Substitutions in a minibinder against a DUF4258 domain-containing protein

The target was a bacterial DUF4258 domain-containing protein.

Target sequence: MRWILGWKWTDHVISQMKERNIQENLIELTLDNPDEIAVGNRERKIYQKKFEDKLLRVIVDGDKIITAYFTKKISKYLSKGESK

Starting binder sequence: SNLSQDEIQDELAALVRLARGAGTASEVIRIAGENMSPDTVRFVRSLARSGQLTSGRELVSLLADIAGEDPENQ

The two are predicted to dock like this:
Amino acid sequence: MRWILGWKWTDHVISQMKERNIQENLIELTLDNPDEIAVGNRERKIYQKKFEDKLLRVIVDGDKIITAYFTKKISKYLSKGESK
Amino acid sequence: SNLSQDEIQDELAALVRLARGAGTASEVIRIAGENMSPDTVRFVRSLARSGQLTSGRELVSLLADIAGEDPENQ
Repeated sequence: MRWILGWKWTDHVISQMKERNIQENLIELTLDNPDEIAVGNRERKIYQKKFEDKLLRVIVDGDKIITAYFTKKISKYLSKGESK
Repeated sequence: SNLSQDEIQDELAALVRLARGAGTASEVIRIAGENMSPDTVRFVRSLARSGQLTSGRELVSLLADIAGEDPENQ
């Protein structure tokens, strides 16, 4: 487990981000300067930042990164997008 | 690697509904294996490991966050 800029990164999460081709610096940018933070279940937070035509969603529990993924369903998750 | 991330998310939304009553994470994963693509099953196993989750209810709550679903609301 590593601490990078106040966030816990497990070896498993690091491996999963590499497999999904998600650059760690994009996760850091999203955590530092999100477009929006959603509140998840069980006090989880979801940091969200748009990169081109995709939204990066970073799910955290406290200071631990649980997972991250890109989605094209931007309007589903951002309040500035078209509401559905 | 046959499904895009968004296709996996669609399957996760369905899994949240199907596994709502599961008591263990293993039961959630079994339901995924019976109903979803191998890509989605792998994603669910990875999430259970990341969260160190053995409870079905805890895993379903995490899946709901990822899929943008409310595990309790319609």

All structures and binding outcomes described here were computed, and none was measured.

1. The first design made the substitution Ile8Leu in helix 1 of the binder, where the isoleucine had no consistent contact with the target. With Ile8Leu, the binder was predicted to hold the target less firmly, and the starting design remained the running best. Leu8 only grazed target Arg20. In helix 3, binder Ser50 came to rest against target His12, but Phe43, Leu47 and Arg49 lost their packing on target Arg20, Thr67 and His12, respectively. The cost may therefore have come indirectly, through the seating of that helix.

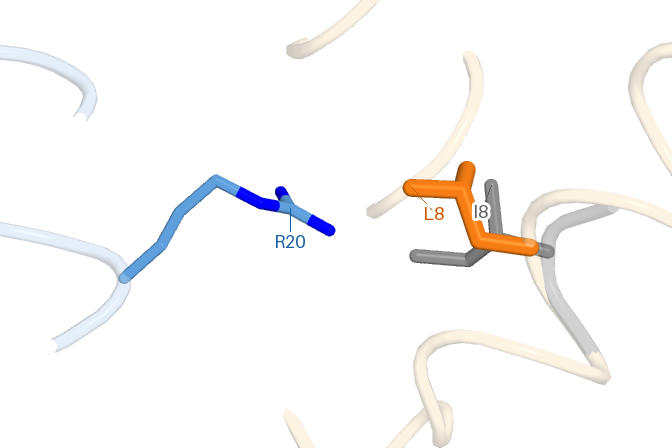
Ile8Leu beside target Arg20, with the old side chain in gray, the new one in orange and the target in blue. These views use one predicted model apiece and draw its polar contacts as dashes; the description keeps to bonds found in a majority of the models.

2. Gln9His and Arg49Asp were made together. Binder Gln9, in helix 1, had hydrogen-bonded to target Tyr69 and Tyr77 and lain against Tyr69, while Arg49, in helix 3, had packed against target His12. Computed binding for the pair was much weaker, and neither was kept. His9 still touched Tyr69 but made neither hydrogen bond, and Asp49 had no lasting contact. Binder Ser46 also lost hydrogen bonds to target His12 and Gln16. A rigid ring may be a poor stand-in for a flexible amide, and aspartate lacks the reach of arginine, but the two effects could not be separated.

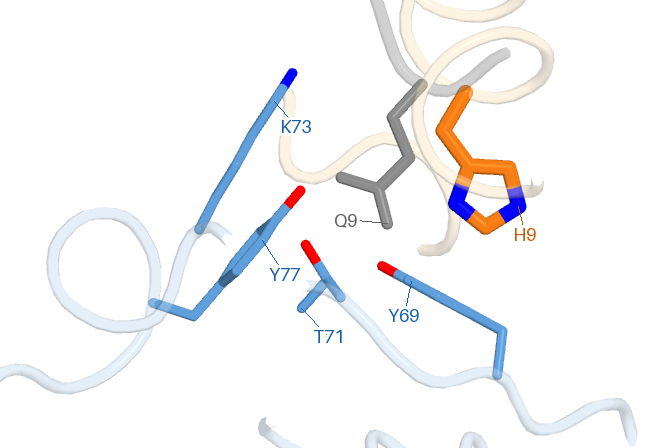
Gln9His with target Tyr69, Thr71, Lys73 and Tyr77.

3. Glu58Asp shortened an acidic side chain in binder helix 4 that had packed against target Arg42 and formed a salt bridge with it. With this substitution introduced, the predicted affinity held about steady, and the running best was unchanged. Asp58 kept both interactions, probably because the long, flexible arginine could meet a carboxylate at either distance.

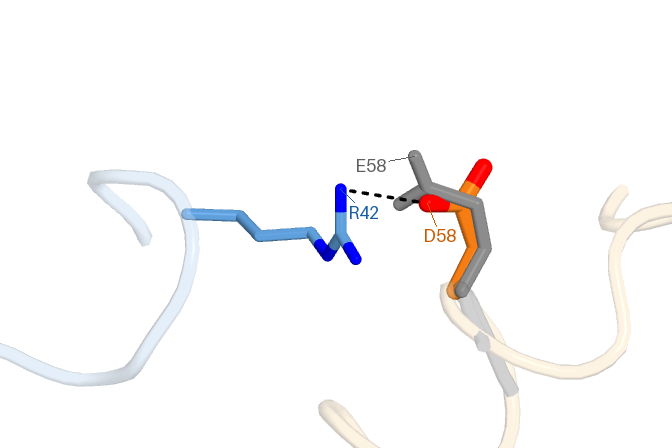
Glu58Asp with target Arg42.

4. Leu62Trp enlarged a helix 4 residue that had sat against Arg44 and Ile66 on the target's strands. Benchmarked against the running best, the variant ranked lower for predicted binding and was set aside. The indole kept both partners and also reached target Ile59 and Asp61. However, binder Ser61 lost its packing and backbone hydrogen bond with target Asn41, and Leu47 came away from target Thr67. The larger ring probably gained its contacts by displacing its neighbours.

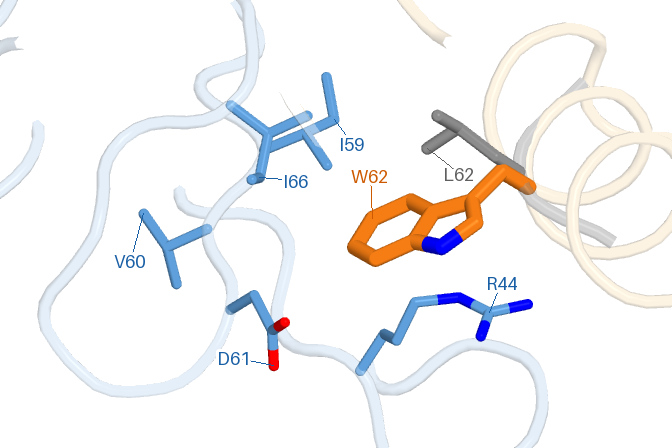
Leu62Trp among target Arg44, Ile59, Val60, Asp61 and Ile66.

5. Glu58Lys and Asp65Val replaced two acids in helix 4. Binder Glu58 had paired with target Arg42. Asp65 had packed against target Gly40 and Asn41, hydrogen-bonded to the side chain and backbone of Asn41, formed a salt bridge with Arg44, and bonded through its own backbone to target Arg57. Once both substitutions were made, the binder was expected to grip far more loosely than the running best, and both were dropped. The complex could not be modelled reliably, so the new contacts were unknown. Losing two carboxylates and adding a positive charge opposite an arginine-rich surface was a plausible cause, though each substitution's share was unclear.

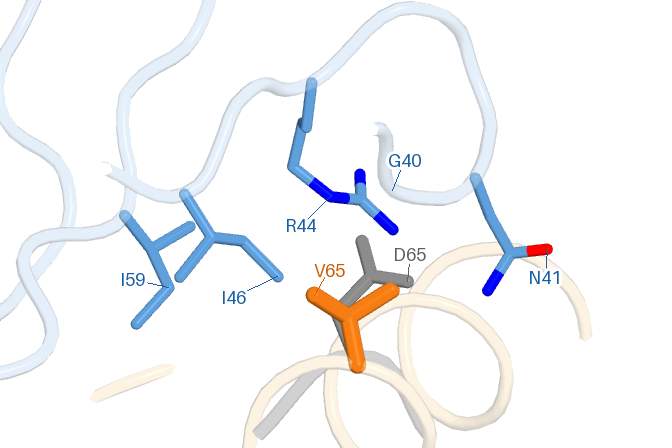
Asp65Val, laid onto the earlier design's pose, with target Gly40, Asn41, Arg44, Ile46 and Ile59.

6. Asp65Tyr changed only the aspartate that had engaged target Gly40, Asn41, Arg44 and Arg57. With Asp65Tyr, the modelled binder held the target much less firmly, so the aspartate stayed. The tyrosine hydrogen-bonded to the backbone of target Ala38, Gly40 and Ile46 and packed against Val39, Gly40, Arg44, Lys45 and Ile46. Yet its position no longer supplied the Arg44 salt bridge or the bonds to Asn41, and binder Ser61 also lost Asn41. Binder Glu58 picked up a salt bridge to Arg44, apparently without making up the loss. This site seemed to need a compact carboxylate more than a broad contact surface.

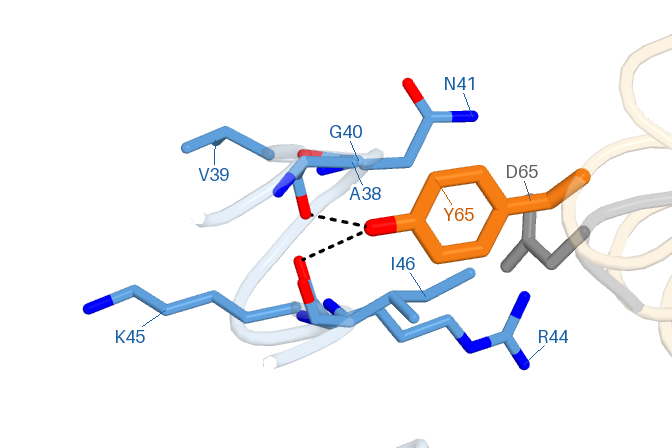
Asp65Tyr with target Ala38, Val39, Gly40, Asn41, Arg44, Lys45 and Ile46.

7. Ala67Thr lay at the end of binder helix 4, where the alanine's backbone had hydrogen-bonded to target Lys76 and Tyr77. Computed binding for Ala67Thr was tighter, and this design became the running best. The threonine made the same backbone bonds and no new contact, so the contacts did not explain the gain. Its hydroxyl or branched side chain might have steadied the end of the helix, but that was conjecture.

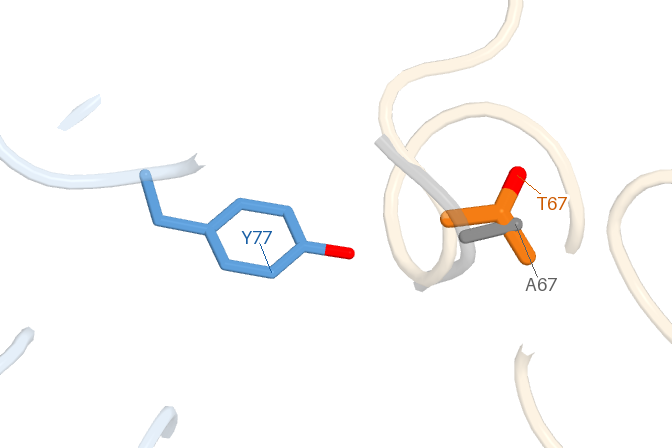
Ala67Thr with target Tyr77.

8. Gln5Asn and Gly51Met were added to the design carrying Ala67Thr. Binder Gln5, in helix 1, had packed against target Tyr69, and Gly51, in helix 3, had only brushed target Ile66. With the pair introduced, the predicted affinity rose, and both were carried forward. Asn5 lay against target Arg20 and hydrogen-bonded to it and to the backbone of Phe70, while Met51 packed against target Lys64 and Ile66. Helix 3 also changed partners: Phe43 moved from target Arg20 to His12 and Gln16, Leu47 met His12, and Ser46 gave up its backbone bond to His12 and its bond to Gln16. The new polar bonds, the methionine's nonpolar cover or both could have accounted for the gain.

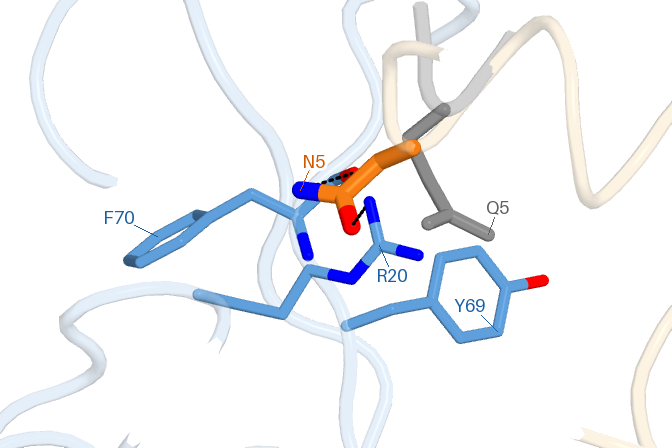
Gln5Asn with target Arg20, Tyr69 and Phe70.

9. Ile8Leu was next made in the running best, in which binder Ile8 now lightly touched target Arg20. Benchmarked against that design, the variant ranked higher for predicted binding and replaced it. Leu8 itself still made only glancing contact with Arg20. Elsewhere, binder Ile66 gained packing on target Tyr69, and Asn5 stopped packing on Arg20 but kept its hydrogen bond. These small changes did not clearly explain the result. Since the same substitution had been unfavorable in the starting design, its effect appeared to depend on the surrounding residues, perhaps through how the helices sat together.

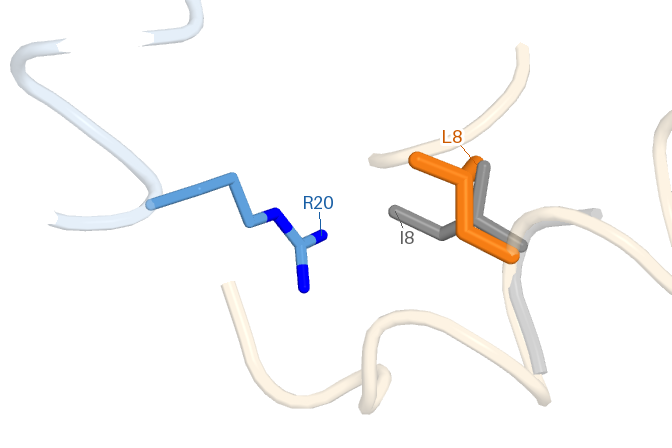
Ile8Leu beside target Arg20.

10. Asn5Asp and Met51Leu were made together. Binder Asn5 had hydrogen-bonded to target Arg20, and Met51 had rested on target Lys64 and Ile66. Once these were made, the binder was expected to grip about as tightly as the running best, and neither was adopted. Asp5 formed a salt bridge with Arg20, while Leu51 kept Ile66 but no longer reached Lys64. Both substitutions may have been neutral, or a gain at one site may have offset a loss at the other.

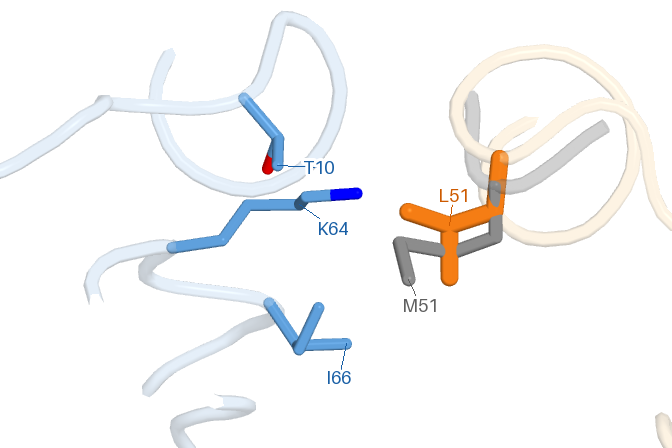
Met51Leu with target Thr10, Lys64 and Ile66.

11. Arg57Asn replaced a helix 4 arginine of the binder that had no persistent target contact in the running best, although it had lain near the like-charged target Arg42 in the starting design. With Arg57Asn, the binder was predicted to hold the target about as firmly, and the arginine was retained. Asn57 made no persistent contact either. Binder Glu58 gained packing on target Arg42, and binder Ile66 lost a backbone hydrogen bond to the target's own Arg57. Any repulsion from the old side chain had probably been minor.

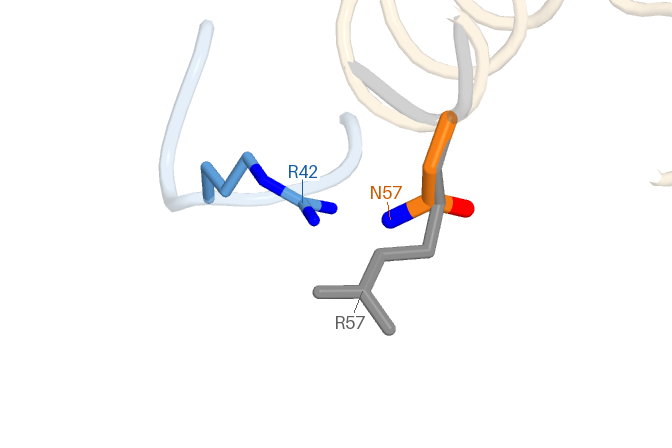
Binder Arg57Asn near target Arg42.

12. Ser1Pro altered the binder's N-terminal residue, which had only skimmed target Glu19 and Arg20. Computed binding for Ser1Pro was essentially unaltered, and the running best stood. The proline ring packed against both residues, while binder Asp65 lost its backbone bond to target Arg57. Packing from a chain end, which is usually mobile, may have been worth little.

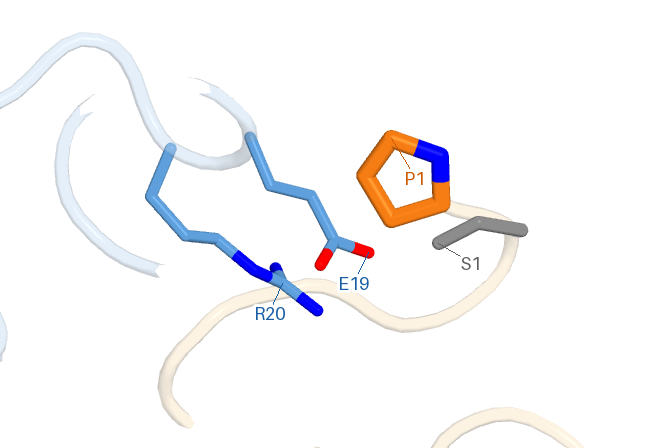
Ser1Pro with target Glu19 and Arg20.

13. Gly33Glu added a charged side chain in binder helix 2, where the glycine had made no regular contact with the target. With Gly33Glu introduced, the predicted affinity stayed about level, and the substitution was not kept. Glu33 found no partner either, consistent with a position away from the interface.

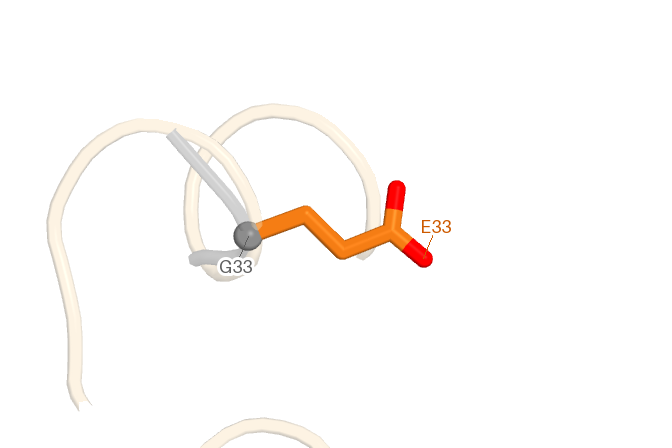
Gly33Glu, with no target residue close enough to be drawn.

14. Phe43Gln and Leu47His made two hydrophobic residues of binder helix 3 polar. Phe43 had packed against target His12 and Gln16, and Leu47 had packed against His12 and hydrogen-bonded to it through its backbone. Benchmarked against the running best, the variant ranked far lower for predicted binding and was discarded. Gln43 hydrogen-bonded to target Arg20 and His47 lay against target Thr67, so both had left His12. Binder Leu3 and Asn5 lost their hydrogen bonds to Arg20, and Gln9 lost its bond to target Tyr69. Disturbing the nonpolar patch seemed to have unsettled the helix 1 side of the interface as well.

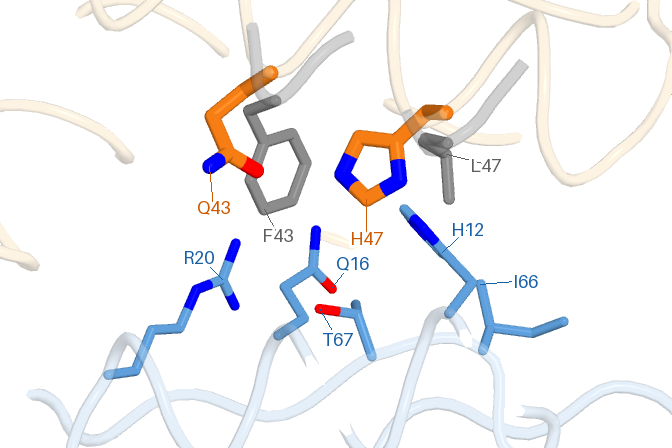
Phe43Gln and Leu47His with target His12, Gln16, Arg20, Ile66 and Thr67.

15. Leu47His was then made alone, replacing the leucine that had lain against target His12 and leaving binder Phe43 in place. Once it was made, the binder was expected to grip much more loosely than the running best, and the leucine was kept. His47 packed against target Thr67 and hydrogen-bonded to it, but no longer engaged His12. Phe43 lost its packing on His12 and Gln16, and binder Asn5 lost its bond to target Arg20. Leu47His was thus enough for a large predicted loss, leaving the effect of Phe43Gln unresolved. The leucine probably helped seat helix 3 in a way the polar ring could not.

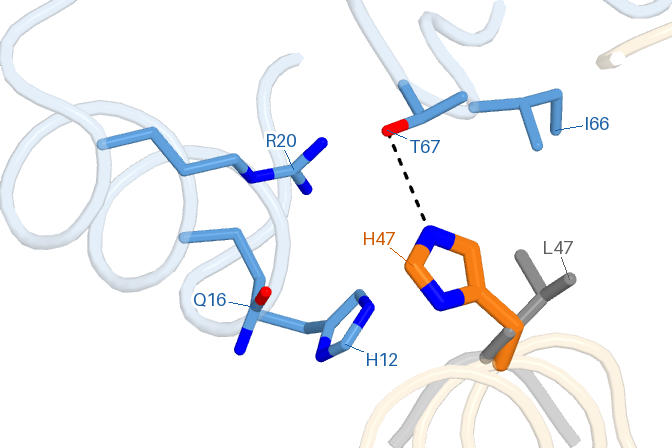
Leu47His with target His12, Gln16, Arg20, Ile66 and Thr67.

16. Glu58Asp was made in the running best, where the glutamate formed a salt bridge with target Arg42. With Glu58Asp, the modelled binder held the target about as firmly, and the glutamate stayed. Asp58 preserved the salt bridge, although binder Asp65 lost its backbone bond to target Arg57. As in design 3, side-chain length seemed to matter little while the charge remained.

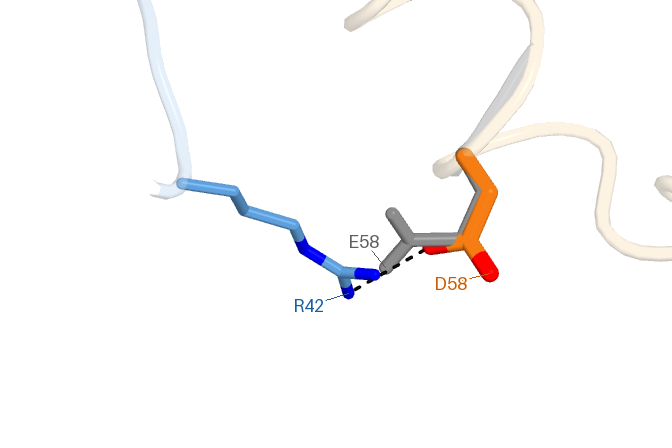
Glu58Asp with target Arg42.

The best overall was design 9, carrying Gln5Asn, Ile8Leu, Gly51Met and Ala67Thr. Its predicted binding was far better than that of the starting design, and its interface was modelled with confidence.

Final binder sequence: SNLSNDELQDELAALVRLARGAGTASEVIRIAGENMSPDTVRFVRSLARSMQLTSGRELVSLLADITGEDPENQ

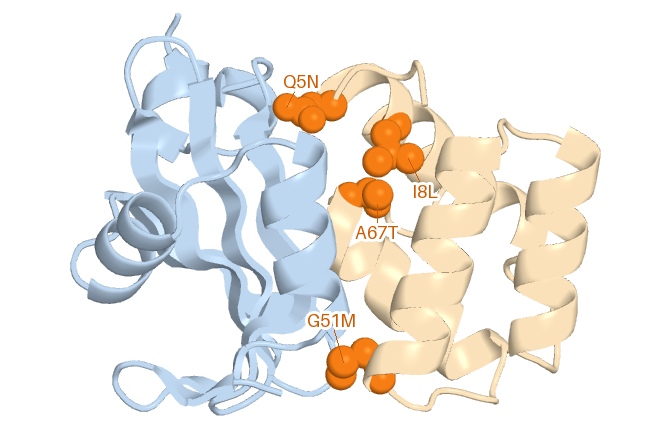
The whole final complex, with the target in pale blue, the binder in pale orange and the side chains that differ from the start as orange spheres.

For this target, the predictions favored a binder with acids facing the basic residues and well-fitted nonpolar side chains between them. In helix 4, they favored aspartate at position 65 for target Asn41 and Arg44, either acid at 58 for target Arg42, and leucine over tryptophan at 62. Binder Ile66 covered target Ile59, Thr67 and Tyr69, though it was never varied. Threonine was preferred to alanine at 67, for reasons the contacts did not reveal.

In helix 3, the predictions favored leucine at 47, which joined Phe43 against target His12. The best models also had methionine or leucine at 51 against target Ile66, and asparagine or aspartate at helix 1 position 5 for target Arg20, although these two positions were only changed together. Binder Asp6, Gln9 and Asp10 supplied polar contacts to target Thr71, Tyr69 and Lys73, respectively, and leucine at 8 helped only alongside the other retained substitutions. The substitutions at positions 1, 33 and 57 made little difference. The predictions argued against histidine at 47, replacing the carboxylate at 65, excess bulk at 62, and the combination of Gln9His with Arg49Asp; extra contacts were no benefit when they came at the expense of established ones.